The site on this target, a gamma carbonic anhydrase family protein, posed a mixed chemical problem: a few hydrophobic and aromatic side chains lay among many charged ones, both acidic and basic. A binder had to cover that surface while compensating the polar groups for the water they lost. The binder here was an antibody Fv, varied in steps that were each compared with the parent sequence, meaning the best design up to that point. All structures and effects on binding were a prediction model's estimates, and none was measured.

Target sequence: MVQSENIYKFHESIPKLGEDVFLAPGSKIIGDVFIGSNSSIWYNCVLRGDVNFIRVGSNTNIQDGTVVHVSSNGFSATGGGGAPTQIGDNVTIGHNATIHACTINNYSLIGMGAIVLDGAVINEMSFIAAGALVTPKTIVKEEELWAGNPAKYIRKINDKEKKLLLNTPQIYSNLRKQFLKK

Starting Fv: VH: EVQLLESGGGLVQPGGSLRLSCAASGFTFGNYLMSWVRQAPGKGLEWVSSILGDDALIYYADSVKGRFTISRDNSKNTLYLQMNSLRAEDTAVYYCARLYYVTVDDGDNEDVWGQGTTVTVSS VL: QAVLTQPASLSASPGASASLTCTLRSGINVGDDSIYWYQQKPGSPPQYLLRYQSDSEKQQGSGVPSRFSGSKDASANAGILLISGLQSEDEADYYCMIWHSRRGVFGGGTKLTVL

Folding the sequences together gives this model.
Amino acid sequence: MVQSENIYKFHESIPKLGEDVFLAPGSKIIGDVFIGSNSSIWYNCVLRGDVNFIRVGSNTNIQDGTVVHVSSNGFSATGGGGAPTQIGDNVTIGHNATIHACTINNYSLIGMGAIVLDGAVINEMSFIAAGALVTPKTIVKEEELWAGNPAKYIRKINDKEKKLLLNTPQIYSNLRKQFLKK
Amino acid sequence: EVQLLESGGGLVQPGGSLRLSCAASGFTFGNYLMSWVRQAPGKGLEWVSSILGDDALIYYADSVKGRFTISRDNSKNTLYLQMNSLRAEDTAVYYCARLYYVTVDDGDNEDVWGQGTTVTVSS
Amino acid sequence: QAVLTQPASLSASPGASASLTCTLRSGINVGDDSIYWYQQKPGSPPQYLLRYQSDSEKQQGSGVPSRFSGSKDASANAGILLISGLQSEDEADYYCMIWHSRRGVFGGGTKLTVL
């Protein structure tokens, strides 16, 4: 059952939202998707949990035009069963990213236009530079900066980057409040 | 001035429980990562646990994981360590510490240690 | 395999310099991490001395004399605490620390004796 212009059922699965989630106009959330409290999904995003599930934590922002999808059994780049997409708390995913069948842990930042592929694991407080291509099964360790196509380890994040990763979720949490009270 | 004052130490039997408190003052407590560090008699410093924020990033040393729980009450500027299933090797002076990692804003980035509270686990 | 290794003891004469090393294990690059240094005298809590990442990113603790300084030796994969103009009150235990995977890790400590 579609509950709004943003929410779409697939088979018996309908997206579920925590408290005070913002879904911007043009965003489409389909099927087996959960989005935790205070998270924001910005304009024209697509989160499609059809052939596997999508989980998004609390206080996470997924910015304009980002596509999140999953893989089914038999078509996973990991060579095994299908893979869901799991996104933690306080994650920032920049504009026009492609997030496919991977795990993104708390307080990480995925730069605009980045691509994160099947089986990749982005560990806590990691920074994926704008436009980076994180190839299948790549493990980004905690507090690492990765960049390029294909993405490579550059260095550990510095103090200014730590502050950015910690502050951006709060900035978007506050911003979503303004949009919720139109 | 920044101050950290621990309390709640004492003598406890193996298998027992104890809760430590650390009262903080002189800085914006909620903006900082806070830590517990212990020192067994005649031994070096051992990091025990750290916590950042209310919904926070929480980490434990392998030696205490599953037995100890770190928490904080930012409205009271207080850090806690709940210690369960205590063992003789947990006997130590326990320090509350602000070990700088990052702050949410541009705050003071100097490390600060408390005076410590003694926990003795003995039958 | 310890994450940080410090020599157990070091002796030096008053007025001389002491160079205390903190060696990171293979697989951890000293260039990536700030090295924290603490002094501890018997019966007292540790006291913060300084933090060193690079010459442009470092901090001296309040009230810590400039004769205490930090550096790194990349070829040895080690942080260095240099104490120049040694005084009798510098006799203490010295610990290094890094944040490794968001967990604090202390070295075993070096006992500095000033003879």
């Amino acid at each position: 059952m579609v509950q709004s212009e943003n929410i779409y059922k697939f088979h018996e699965s309908i997206p579920k939202l925590g408290e005070d989630v913002f879904l911007a106009p043009g965003s489409k959330i389909i099927g087996d998707v959960f989005i935790g409290s205070n998270s924001s999904i910005w304009y024209n995003c697509v989160l499609r949990g059809d052939v596997n599930f999508i989980r998004v934590g609390s206080n996470t922002n997924i910015q304009d035009g980002t596509v999140v999808h999953v893989s089914s059994n038999g078509f996973s780049a990991t060579g095994g069963g299908g893979a869901p997409t799991q996104i933690g708390d306080n994650v920032t995913i920049g504009h026009n990213a492609t997030i496919h069948a991977c795990t993104i842990n708390n307080y990480s930042l995925i730069g605009m236009g980045a691509i994160v592929l099947d089986g990749a694991v982005i560990n806590e407080m990691s920074f994926i530079a704008a436009g980076a291509l994180v190839t299948p099964k790549t493990i980004v360790k905690e507090e690492e900066l990765w960049a390029g196509n294909p993405a490579k380890y550059i260095r550990k994040i510095n103090d200014k980057e730590k502050k950015l990763l910690l502050n951006t979720p709060q900035i978007y949490s506050n911003l979503r409040k303004q949009f919720l009270k139109k | 001035e920044v101050q950290l004052l621990e309390s709640g130490g004492g003598l406890v039997q193996p298998g027992g429980s104890l809760r430590l408190s650390c009262a903080a003052s002189g800085f914006t407590f909620g903006n900082y990562l806070m830590s517990w560090v212990r020192q067994a008699p005649g031994k070096g410093l051992e990091w025990v646990s750290s916590i950042l924020g209310d919904d926070a990033l929480i980490y434990y040393a392998d030696s205490v994981k599953g037995r100890f729980t770190i928490s904080r009450d930012n409205s009271k500027n207080t850090l806690y360590l709940q210690m369960n299933s205590l063992r003789a090797e947990d006997t130590a002076v326990y320090y509350c510490a602000r070990l700088y990692y990052v702050t949410v804003d541009d705050g003071d980035n100097e490390d600060v240690w408390g005076q410590g509270t003694t926990v003795t686990v003995s039958s | 395999q310890a994450v940080l290794t410090q020599p157990a003891s070091l002796s030096a004469s008053p007025g001389a310099s002491a160079s205390l090393t903190c060696t990171l294990r293979s697989g951890i690059n000293v260039g990536d991490d700030s090295i924290y240094w603490y002094q501890q005298k018997p019966g007292s809590p540790p006291q913060y001395l300084l933090r060193y990442q690079s010459d442009s990113e470092k901090q001296q603790g309040s009230g810590v004399p400039s004769r205490f300084s930090g550096s790194k030796d990349a070829s040895a994969n080690a942080g260095i605490l240099l104490i120049s103009g040694l005084q009798s009150e510098d006799e203490a235990d010295y610990y290094c620390m890094i944040w490794h995977s968001r967990r604090g890790v202390f070295g075993g400590g070096t006992k500095l004796t000033v003879l």

Binder residues are labelled heavy or light, and are numbered sequentially along each chain rather than by an antibody scheme.

The first step was heavy Y100R, in CDR-H3, where the tyrosine hydrogen-bonded to target D159. The mutation was predicted to impair binding. Arginine could in principle have paired with the aspartate, but the variant could not be placed reliably on the target, so the cause remained open.

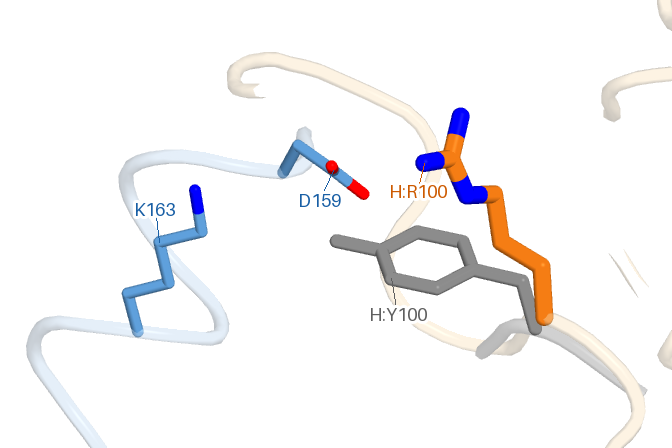
Heavy Y100R laid onto the parent's pose near target D159 and K163, with the old side chain gray, the new one orange and target residues blue. Here and below, any dashes link polar atoms that lie close in one sampled model; the text counts only contacts that most of the models share.

Heavy V102G and light D32Q came together. Heavy V102, in CDR-H3, rested against target K162, K163 and L166, while light D32, in CDR-L1, hydrogen-bonded to target Y153 and lay against K156. Predicted affinity fell. No dependable structure emerged, and the loss of the valine's packing, the aspartate's charge or both may have been responsible.

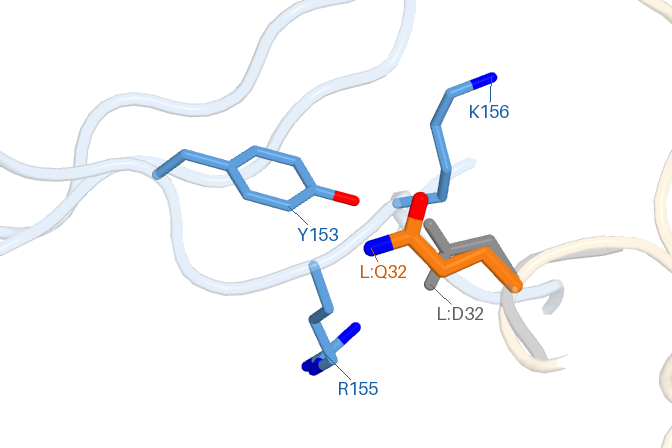
Light D32Q laid onto the parent's pose, with target Y153, R155 and K156.

Light D32V changed only the aspartate beside target Y153 and K156. This was computed to be unfavorable. The binding geometry was uncertain, although a valine side chain could have offered neither a hydrogen bond nor a negative charge.

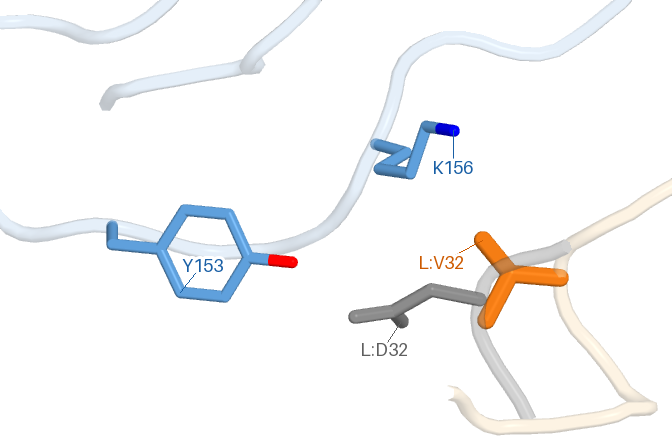
Light D32V with target Y153 and K156.

Heavy Y101L replaced a CDR-H3 tyrosine that contacted target M125, E143 and K162 and hydrogen-bonded to E143. The variant was expected to be a weaker binder. Its contacts could not be assigned, but leucine lacked the hydroxyl and broad ring that presumably let tyrosine serve polar and nonpolar neighbors at once.

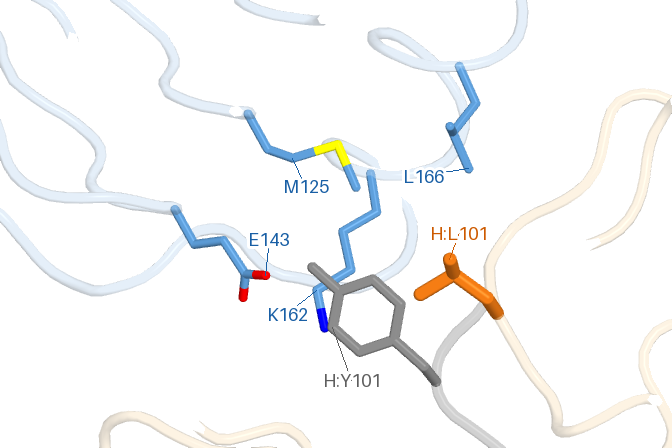
Heavy Y101L with target M125, E143, K162 and L166.

Light D32W put a large aromatic group in place of the aspartate that met target Y153 and K156. It was predicted to be deleterious. The modelled complex was too uncertain to show whether added bulk or lost charge mattered more.

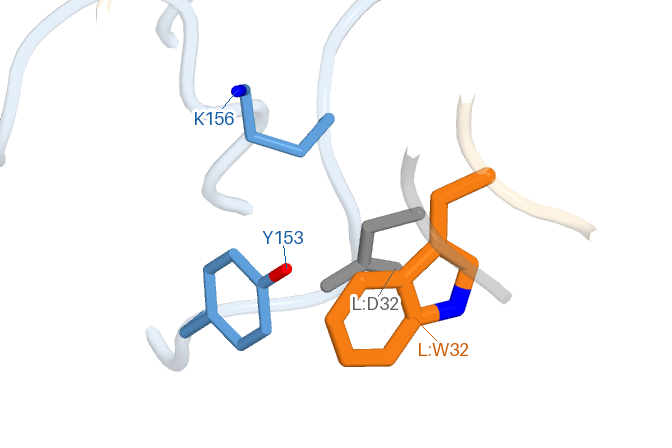
Light D32W with target Y153 and K156.

In CDR-L3, light S101I/R102K changed a serine that grazed target E142 and an arginine that lay on target M125 and formed a salt bridge with E143. The pair was predicted to impair binding, and gave no trustworthy arrangement of the complex. Lysine kept the charge, so either the arginine's shape mattered or the isoleucine was poorly tolerated, or perhaps both.

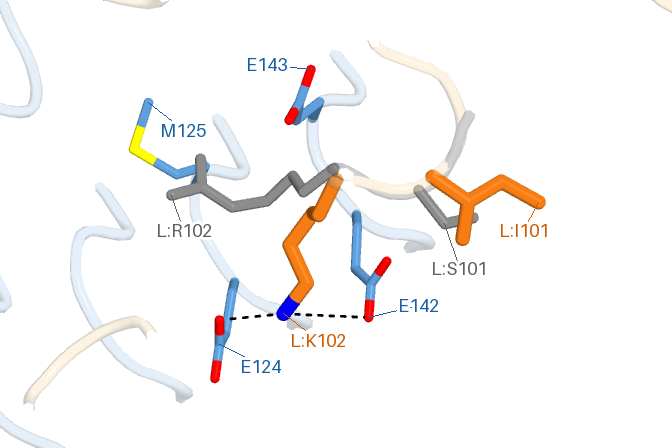
Light S101I/R102K with target E124, M125, E142 and E143.

Heavy V104L lengthened a CDR-H3 residue whose backbone hydrogen-bonded to target N167. Predicted affinity rose sharply. The leucine kept that bond and also packed against target L166, probably because its extra carbon reached a hydrophobic spot on the helix that valine could not. This variant became the parent sequence.

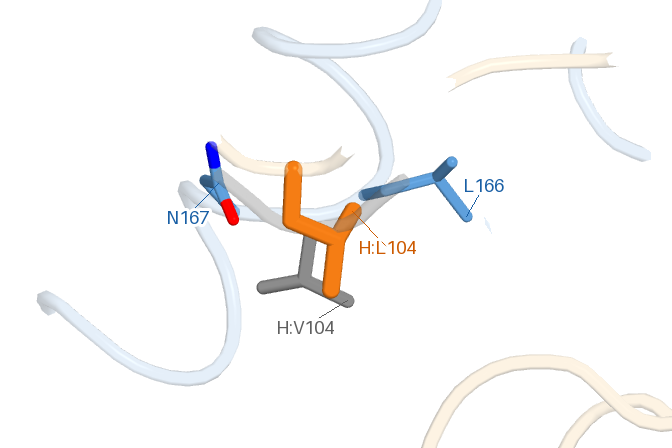
Heavy V104L with target L166 and N167.

Heavy L104F/D105Y then altered that leucine, with its contacts to target L166 and N167, and the adjacent aspartate, which made a backbone hydrogen bond to target K163. The combination was computed to be strongly unfavorable. Phenylalanine still touched target L166 and tyrosine lay against N167, but both backbone bonds disappeared, as did the bond from light D32 to target Y153. Two rings may have displaced the loop, though their effects could not be separated.

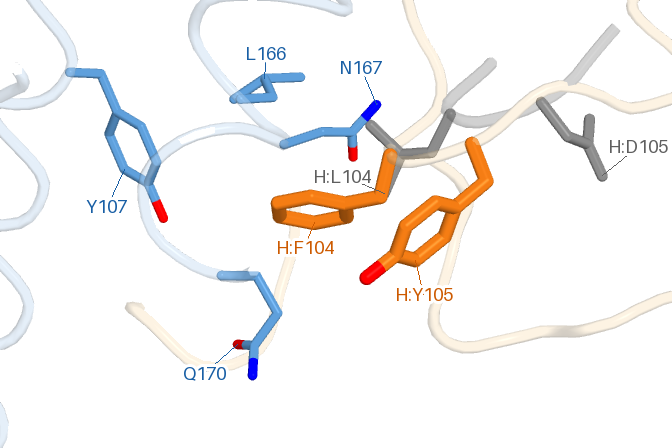
Heavy L104F/D105Y with target Y107, L166, N167 and Q170.

The next step, heavy G53L/Y59N, lay in CDR-H2. The glycine had no persistent contact with the target, and the tyrosine hydrogen-bonded to target E124. Together the mutations were predicted to improve binding. Heavy L53 packed against target Y107 and heavy L57 gained a contact with target M125, while heavy N59 had no lasting partner. The added nonpolar contact plausibly outweighed the lost hydrogen bond, but neither mutation was tried alone. Both were carried forward.

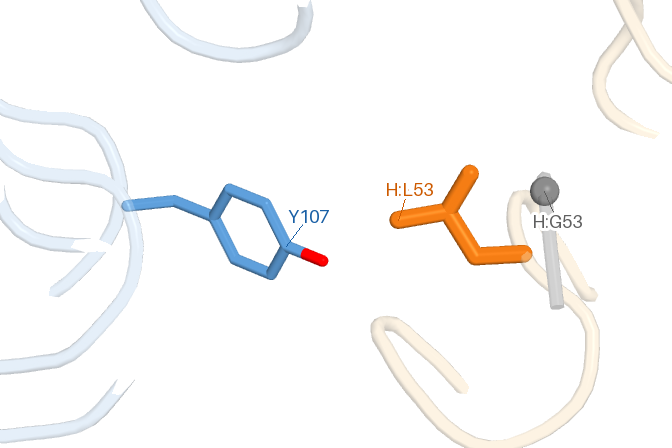
Heavy G53L with target Y107.

Light R102W replaced an arginine that, in this parent sequence, formed salt bridges with target E124, E142 and E143 and packed against M125 and E143. Predicted affinity fell steeply. Tryptophan retained only the methionine contact, and heavy L57 lost its own contact with that residue. The acidic cluster had apparently been left without a countercharge.

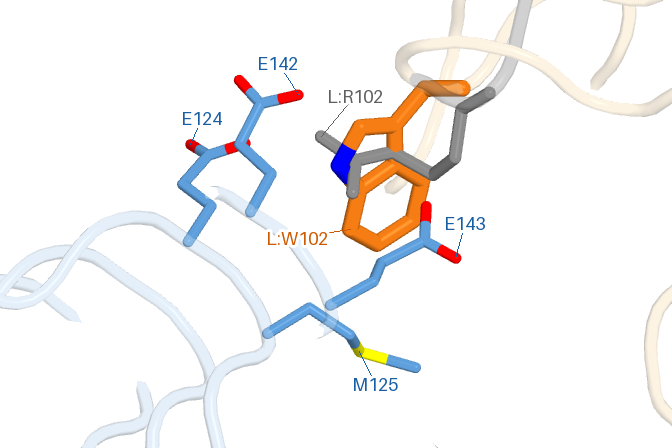
Light R102W with target E124, M125, E142 and E143.

Light D32W was tried again in the newer parent sequence, where the aspartate still engaged target Y153 and K156. The result was expected to be a weaker binder. The indole only brushed those two residues, and a new contact between heavy L104 and target N167 evidently did not make up for the lost polar interaction.

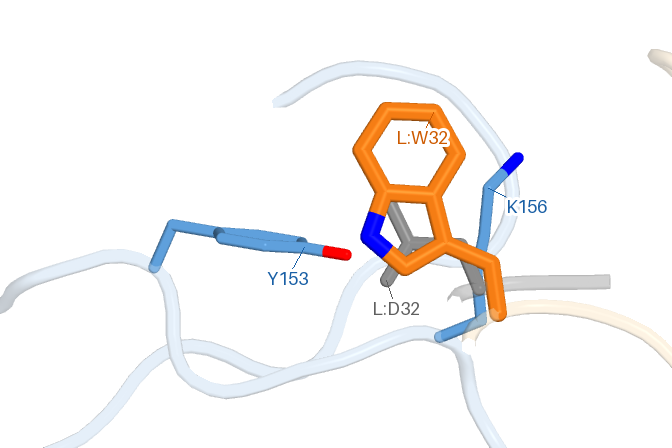
Light D32W in the newer background, with target Y153 and K156.

Heavy L57F was combined with light D32I. The CDR-H2 leucine sat against target Y107 and M125, and the aspartate against target Y153 and K156. This step was predicted to be highly deleterious. Phenylalanine kept the leucine's contacts and added target L166, whereas isoleucine stayed on target K156 without the bond to Y153. The wider packing seemed unable to offset that loss.

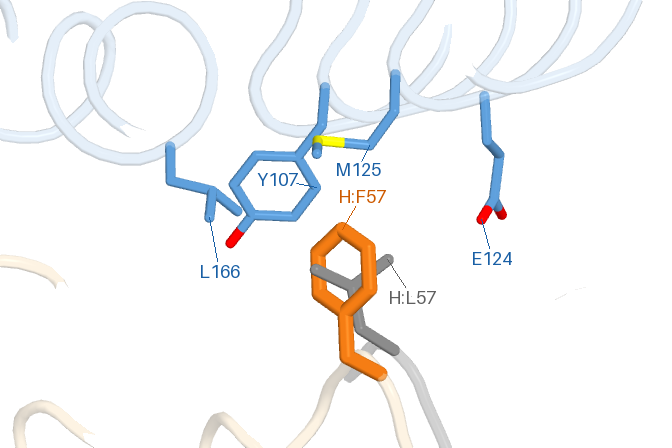
Heavy L57F with target Y107, E124, M125 and L166.

Light D32I alone removed the same carboxylate from beside target Y153 and K156. It was predicted to impair binding severely. Isoleucine again touched the lysine without bonding to the tyrosine, and heavy L57 came away from target M125. The light mutation was thus sufficient for a large penalty, probably through lost polar chemistry, which left the effect of heavy L57F unresolved.

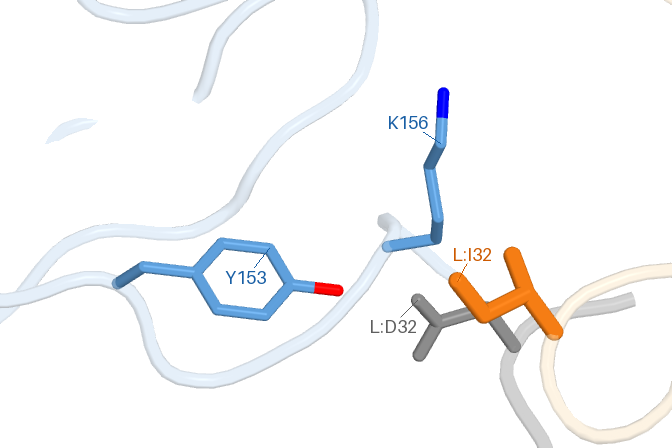
Light D32I with target Y153 and K156.

Light D32L/S101N exchanged the aspartate at target Y153 and K156 along with the serine at the edge of target E142. The variant was expected to be a much weaker binder. Leucine made only glancing contact with target Y153, asparagine remained marginal at E142, and heavy L57 lost target M125. The other substitutions of light D32 pointed to the missing carboxylate, although the asparagine could have contributed.

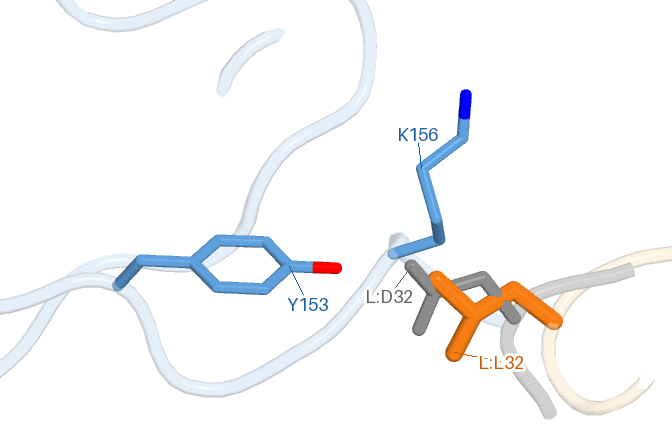
Light D32L with target Y153 and K156.

Light H100E changed a CDR-L3 histidine that had no consistent partner on the target. The mutation was computed to be favorable. Glutamate formed a salt bridge with target K156, and neighboring light S101 settled against target E142. An additional acid likely suited a lysine that the histidine had left unengaged, and the mutation joined the parent sequence.

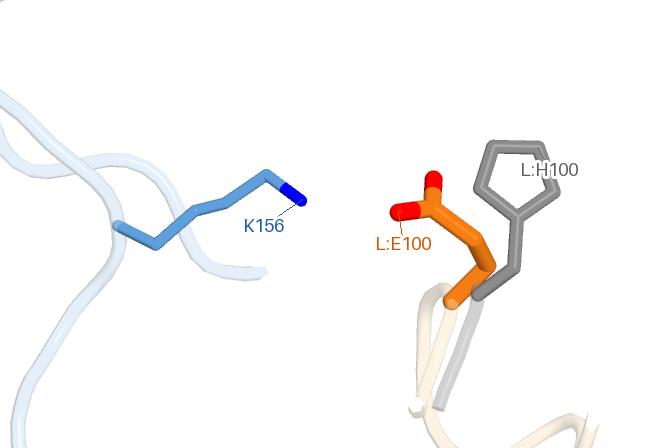
Light H100E with target K156.

Light R102Y substituted the arginine that bridged target E124, E142 and E143 and lay over M125. Predicted affinity fell by a wide margin. Tyrosine hydrogen-bonded to target E124, but the arginine's salt bridges were gone, along with the one between light E100 and target K156. A neutral hydroxyl appeared to be a poor substitute for a cation among clustered acids.

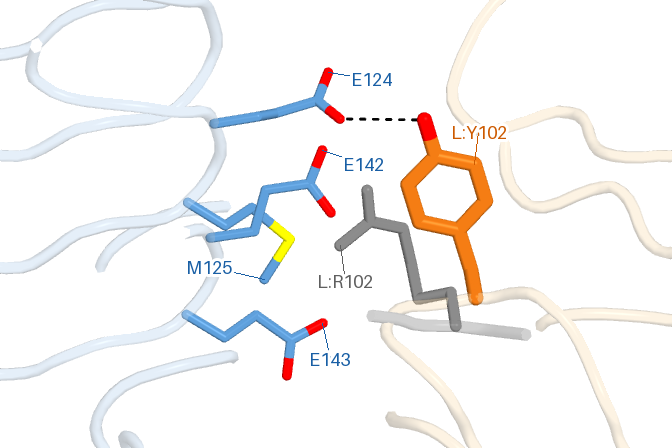
Light R102Y with target E124, M125, E142 and E143.

Heavy L104H placed an imidazole where leucine rested on target L166. It was computed to be very unfavorable. Histidine kept that contact, while target M125 gained heavy Y101 as a neighbor and lost light R102. These shifts did not readily explain so large an effect, though a polar ring may have matched the target leucine less well than an aliphatic chain.

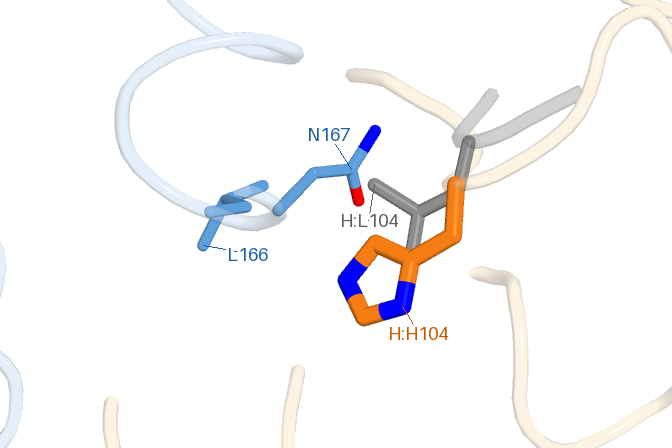
Heavy L104H with target L166 and N167.

The best design overall carried heavy G53L/Y59N/V104L and light H100E. It was expected to be a far stronger binder than the starting Fv, and its interface was modelled with confidence.

Final Fv: VH: EVQLLESGGGLVQPGGSLRLSCAASGFTFGNYLMSWVRQAPGKGLEWVSSILLDDALINYADSVKGRFTISRDNSKNTLYLQMNSLRAEDTAVYYCARLYYVTLDDGDNEDVWGQGTTVTVSS VL: QAVLTQPASLSASPGASASLTCTLRSGINVGDDSIYWYQQKPGSPPQYLLRYQSDSEKQQGSGVPSRFSGSKDASANAGILLISGLQSEDEADYYCMIWESRRGVFGGGTKLTVL

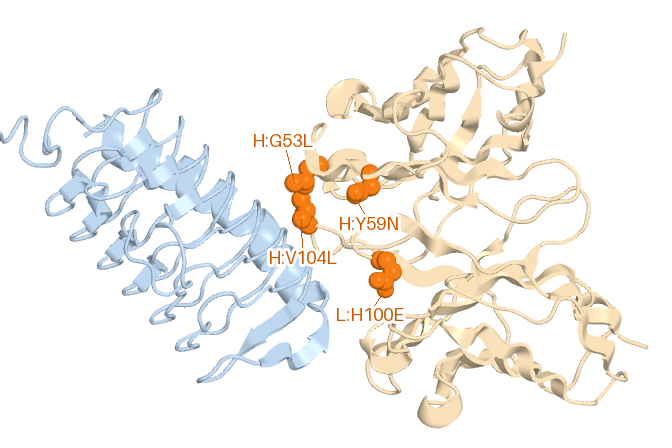
The whole final complex, with the target pale blue, the binder pale orange and the side chains that differ from the start as orange spheres.

Taken together, the predictions favored aliphatic side chains on the target's nonpolar patches. The clearest case was leucine at heavy 104 against target L166, preferred over both valine and histidine. Heavy L52 also covered target L166, and heavy L53 and L57 covered target Y107, although heavy L53 was only assessed together with N59. In CDR-H3, the tyrosines at heavy 100 and 101, hydrogen-bonded to target D159 and E143, were preferred over arginine and leucine respectively.

From the light chain, the predictions favored complementary charge: arginine at light 102 for target E124, E142 and E143, aspartate at light 32 for target Y153 and K156, and glutamate at light 100, which joined light D33 in pairing with that lysine. They argued against uncharged replacements for light D32, aromatic replacements for light R102, and a pair of rings at heavy 104 and 105. At these positions, a side chain that still touched the target but gave up a hydrogen bond or salt bridge was predicted to be a poor trade.